Designing a minibinder against YvbK

The target was the putative N-acetyltransferase YvbK from Planctomycetota, or possibly one domain of it.

Target sequence: MTITTLMQYTIKLISHTQAPLDLLLEADPSVEKINAYLPHSHCYAAITSINQICGLYVLTPHSSNTIELMNLAVYPDHQKQGIGTTLLKHAIQTARSRHYHTLTLGTGIFGYQLPFYQSLGFTPTYSIPNYFLNHYSKIIYESGKQHHHMTCLSYSLE

Starting binder: MEPVYFEDLLPVFKEIIKRFDKSLKELRKKGILKEYIAFNFKVKGQNFALTFDIDGDNIEPDFFPAPF

All structures and rankings here were computed predictions, and none came from an assay.

The first design changed isoleucine 16 to valine in the binder's first helix. It ranked higher and became the running best. The starting binder had no reliable placement, whereas this one docked with Val16 grazing the target's Ile3. So faint a contact did not explain the gain.

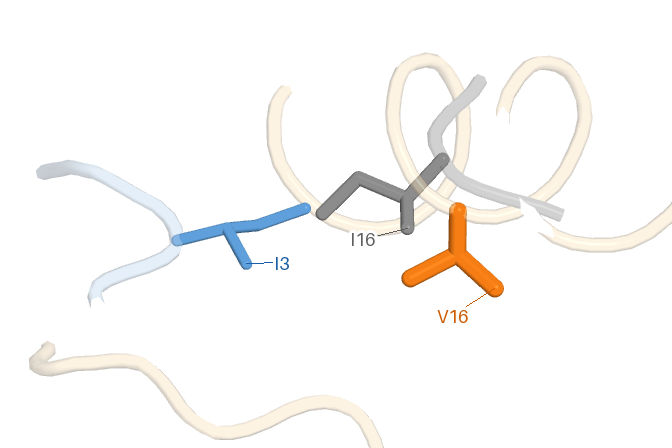
Isoleucine 16 to valine near target Ile3, with the old binder overlaid on the new pose, the old side chain gray, the new one orange and the target blue. Throughout, dashed lines are the polar contacts of just the one model drawn; the text goes by what most predictions agree on, which may be fewer bonds.

Changing alanine 66 to glycine, in a binder loop, ranked lower. Ala66 had rested against the target's Lys80 and Gln81, and without it the docking became uncertain. Glycine removes a methyl group and loosens the backbone, and either could have mattered.

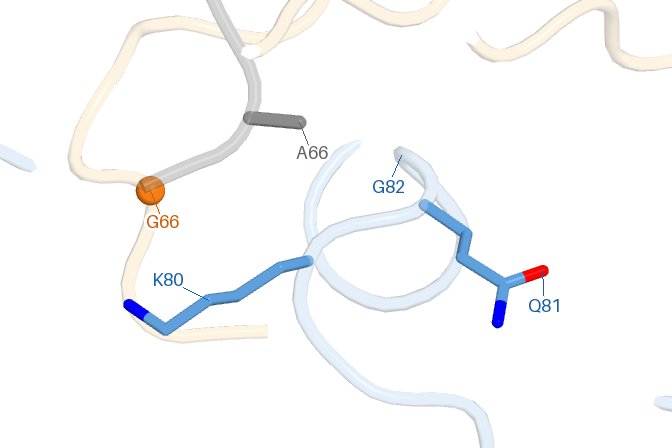
Alanine 66 to glycine, with target Lys80, Gln81 and Gly82.

Next came lysine 34 to methionine in the binder's first strand, which ranked far lower. Lys34 had only brushed the target's Thr10, yet the variant could not be placed reliably. The charge may have been useful, but the contacts gave no clear reason.

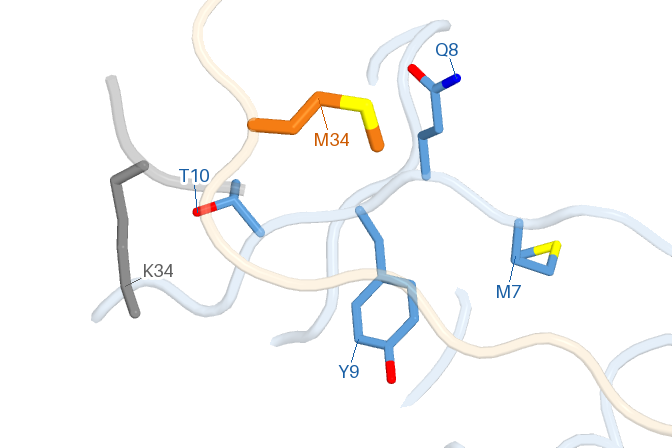
Lysine 34 to methionine, overlaid on the earlier pose beside target Met7 through Thr10.

With glutamate 35 to serine, one position along, the design ranked higher and became the running best. Glu35 had leaned on the target's Gln8 and Tyr9 and hydrogen bonded to the Tyr9 backbone. Serine kept only that bond, while binder Val12 gained contact with target Thr2, and binder Leu27 with target Gln8. The smaller, uncharged side chain may have let the binder settle better.

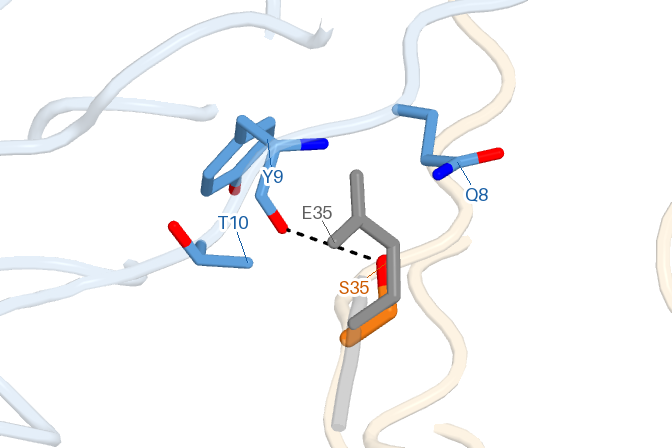
Glutamate 35 to serine, with target Gln8, Tyr9 and Thr10.

Phenylalanine 64 to proline, in the binder's third strand, ranked far lower. The ring had lain against the target's Gly82 and Thr85, and the variant had no dependable binding mode. Proline lacks both the aromatic surface and a backbone NH, so it probably hurt the packing and the strand.

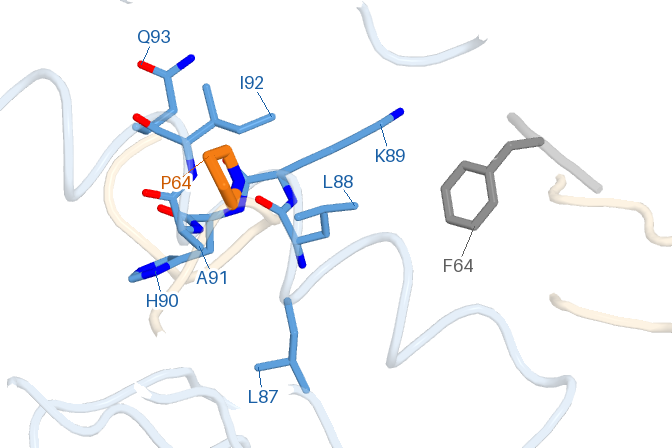
Phenylalanine 64 to proline, overlaid on the earlier pose with target Leu87 through Gln93.

The design with phenylalanine 39 to methionine, in the first strand, ranked far lower. Phe39 had covered the target's Thr4 and Leu6, but methionine reached only Leu6, and binder Arg19 lost its hydrogen bond to the Thr4 backbone. A flexible chain seemed a poor substitute for the flat ring.

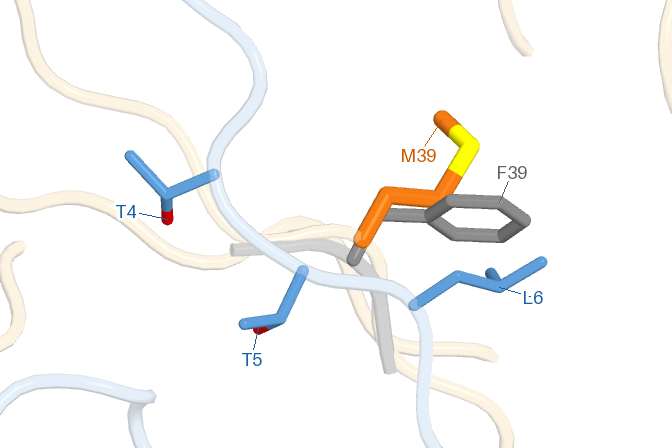
Phenylalanine 39 to methionine, with target Thr4, Thr5 and Leu6.

Threonine 51 to methionine, in the second strand, put the design far lower. Thr51 had just skimmed the target's Tyr9 and Thr86. Methionine pressed against Thr86, and contacts appeared with target Gly82, Lys89 and His90, but binder Val12, Arg19 and Leu27 lost their hold on target Thr2, Thr4 and Gln8. The longer side chain apparently favored one side of the site at the other's expense.

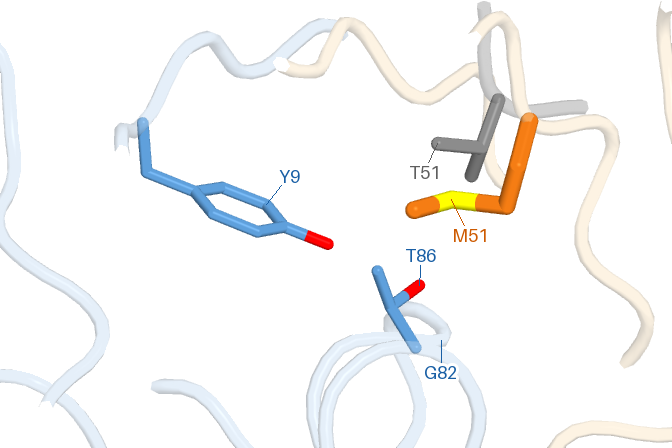
Threonine 51 to methionine, with target Tyr9, Gly82 and Thr86.

At the binder's C-terminus, phenylalanine 68 to methionine ranked far lower. Phe68 had nestled against the target's Gly84, Tyr112 and Phe116 and made a backbone hydrogen bond with Lys80. Methionine only grazed the stretch from Gln79 to Gly84, which suggested that the ring had anchored the tail among the target's aromatics.

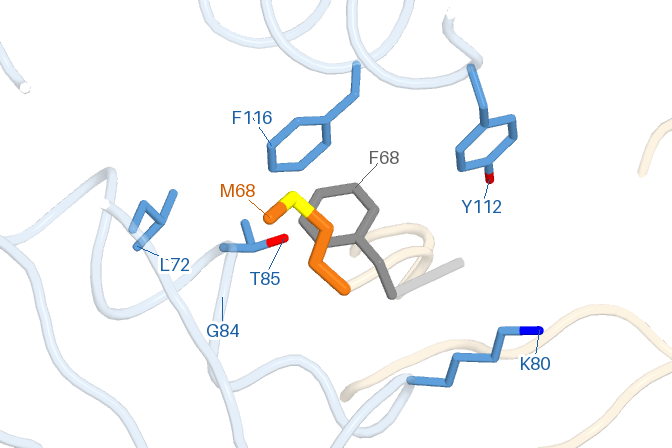
Phenylalanine 68 to methionine, with target Lys80, Gly84, Tyr112 and Phe116.

Trimming isoleucine 37 to alanine in the first strand ranked far lower and left the placement uncertain. Ile37 had made only light contact with the target's Leu6 and Met7. Beta-branched residues favor strands, so the cost may have come through the binder's own fold.

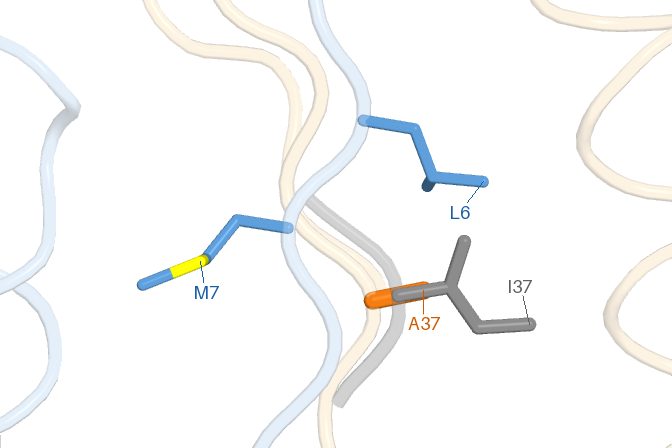
Isoleucine 37 to alanine, with target Leu6 and Met7.

In the same strand, phenylalanine 41 to histidine ranked far lower. Phe41 had sat against the target's Thr2, and the variant found no convincing position. Histidine is smaller and more polar, so this spot probably needed a hydrophobic side chain.

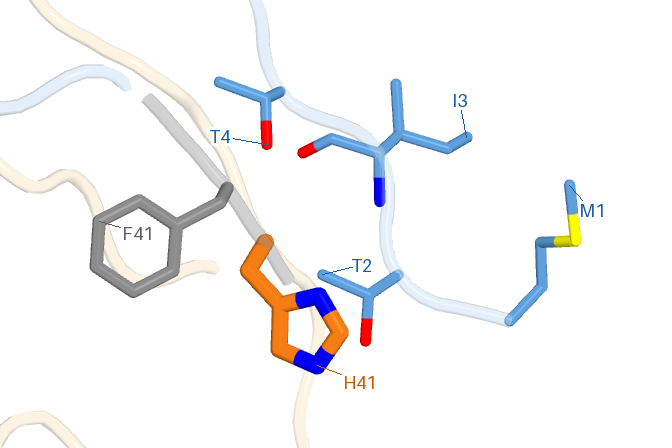
Phenylalanine 41 to histidine, overlaid on the earlier pose with target Met1 through Thr4.

Another design changed phenylalanine 68 to glutamine and ranked far lower. Glutamine kept the contact with target Tyr112 but lost Gly84, Phe116 and the Lys80 bond. Binder Asn40 and Lys42 gained backbone bonds to target Thr4 and Thr2, while binder Val12 and Arg19 lost contacts there. As with methionine, losing the ring seemed to be the problem.

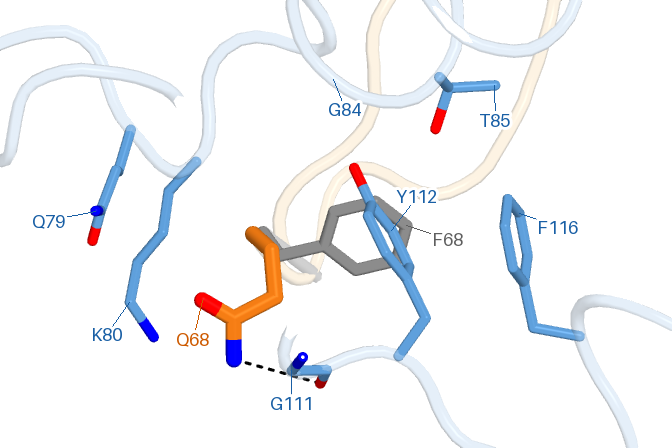
Phenylalanine 68 to glutamine, with target Lys80, Gly84, Tyr112 and Phe116.

Phenylalanine 39 to tyrosine ranked far higher and joined Val16 and Ser35 in the running best. The ring kept the target's Leu6, traded Thr4 for Gln8 and gained a hydrogen bond to Gln8. The pose shifted, bringing binder Glu15, Val16 and Arg19 around Leu6, while the earlier contacts of Val12, Arg19 and Leu27 disappeared. The added hydroxyl plausibly held the binder in this new position.

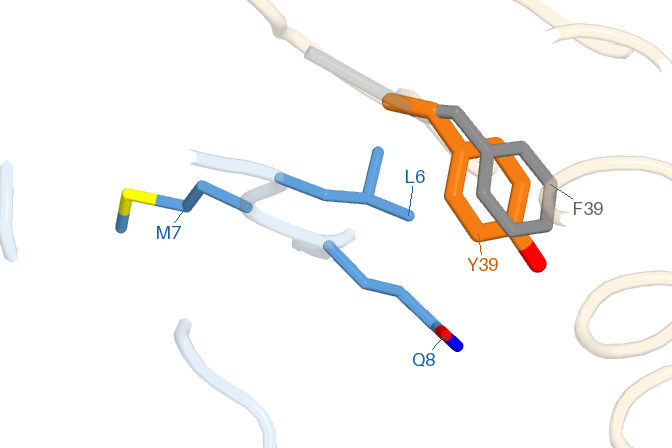
Phenylalanine 39 to tyrosine beside target Leu6, Met7 and Gln8, with the old binder overlaid on the new pose.

Aspartate 8 to glycine, in the first helix, ranked about the same, so the running best stood. Asp8 had lain against the target's Met1, which glycine scarcely reached. That contact at the target's very tip appeared dispensable.

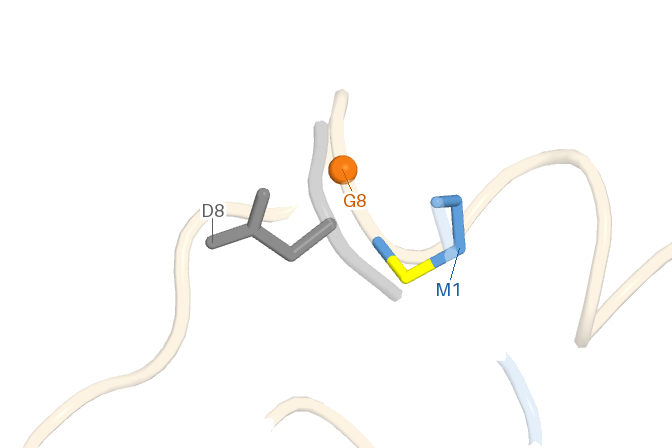
Aspartate 8 to glycine, with target Met1.

Changing tyrosine 39 to isoleucine dropped the design far lower. Isoleucine still met the target's Leu6 but lost both the packing and the hydrogen bond with Gln8. The pose moved, and binder Glu15, Val16 and Arg19 left Leu6. New bonds from binder Ser35 to target Gln8 and binder Tyr36 to target Tyr9 did not compensate, so hydrophobicity alone seemed insufficient at 39.

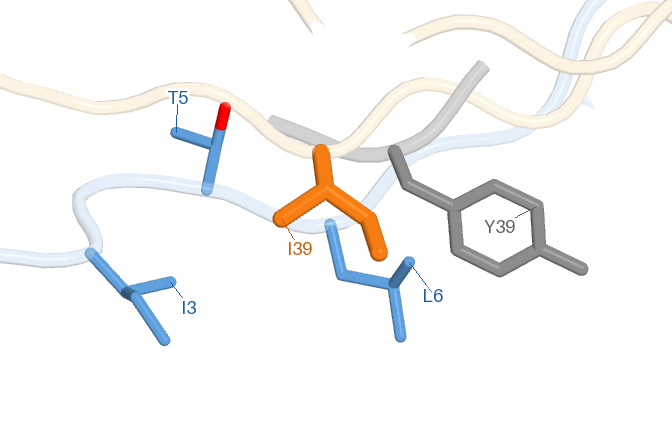
Tyrosine 39 to isoleucine near target Ile3, Thr5 and Leu6, with the old binder overlaid on the new pose.

Shortening glutamate 15 to aspartate in the first helix left the ranking about level, and the change was not kept. Glu15 had rested on the target's Leu6, while aspartate only brushed Ile3 and Leu6. Close packing from this position appeared to matter little.

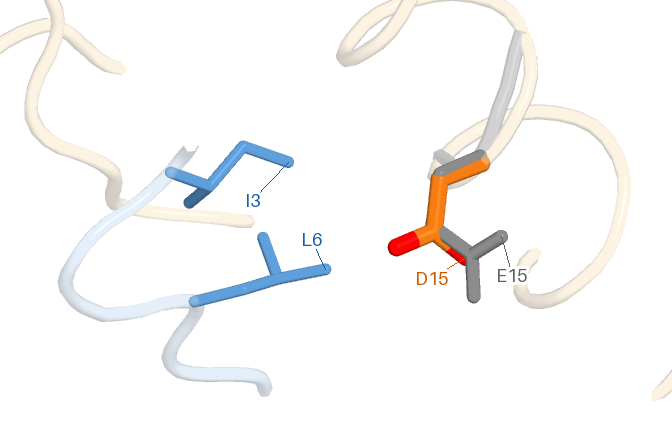
Glutamate 15 to aspartate, with target Ile3 and Leu6.

Tyrosine 39 to tryptophan ranked far lower. The larger ring touched the target's Leu6 but not Gln8. Binder Val16 lost Leu6, binder Pro67 lost target Phe116, and binder Asn40 lost its bond to the target's Gln81 backbone, although binder Asp62 gained a salt bridge with target Lys89. Tyrosine's advantage therefore seemed to lie in its size and hydroxyl, beyond simply being aromatic.

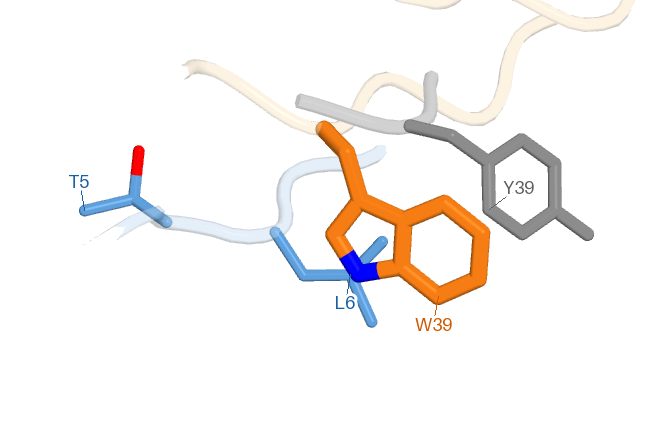
Tyrosine 39 to tryptophan, with target Thr5 and Leu6.

With phenylalanine 64 to tyrosine, the design ranked about the same and the running best stayed. Both rings lay across the target's Thr85, Thr86 and Lys89. Tyrosine added a hydrogen bond to Thr86, and binder Asn40 moved against target Gly82. The new bond may only have repaid the cost of taking the hydroxyl out of water.

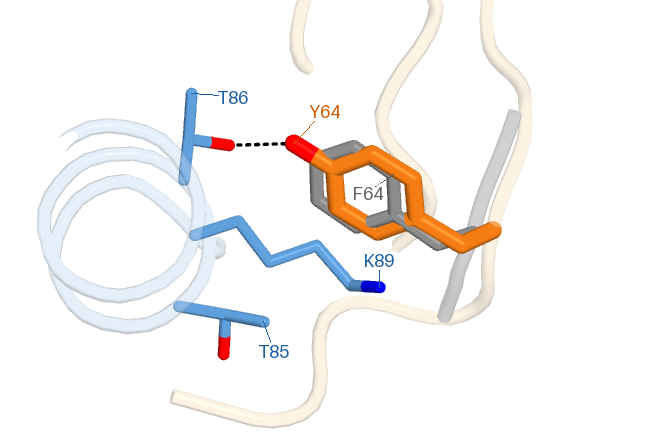
Phenylalanine 64 to tyrosine, with target Thr85, Thr86 and Lys89.

The best design overall carried isoleucine 16 to valine, glutamate 35 to serine and phenylalanine 39 to tyrosine. It ranked far higher than the start and had a confidently predicted interface.

Final binder: MEPVYFEDLLPVFKEVIKRFDKSLKELRKKGILKSYIAYNFKVKGQNFALTFDIDGDNIEPDFFPAPF

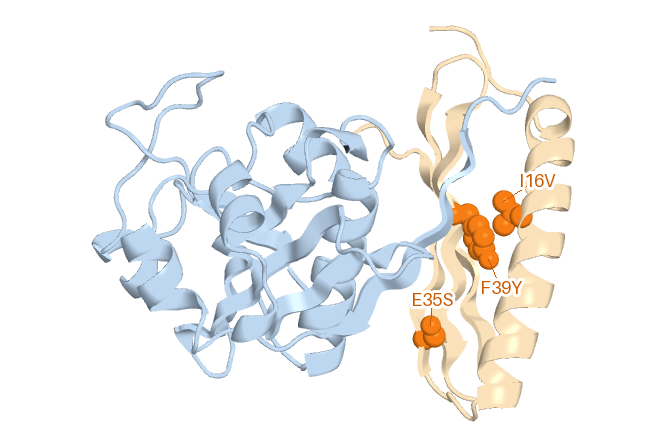
The final complex, with the target pale blue, the binder pale orange and the side chains that differ from the start as orange spheres.

The predictions favored a binder that paired with the target's N-terminal strand, through backbone bonds from binder Tyr36, Ala38 and Asn40 to target Ile11, Tyr9 and Met7. Tyrosine was the clear choice at binder position 39, covering target Leu6 and hydrogen bonding to Gln8, with binder Val16, Arg19 and Phe41 also around Leu6. A small polar residue suited 35. Binder Asn40, never varied, also bonded to target Gln81, Gly82 and Thr86.

On the target's neighboring helix, the predictions favored phenylalanine or tyrosine at binder position 64 over Thr85, Thr86 and Lys89, alanine at 66, and phenylalanine at 68 against target Phe116. Binder positions 8 and 15 tolerated the changes tried. The predictions disfavored losing the rings at 39, 64 and 68, tryptophan at 39, histidine at 41, methionine at 34 or 51, and smaller residues at 37 or 66.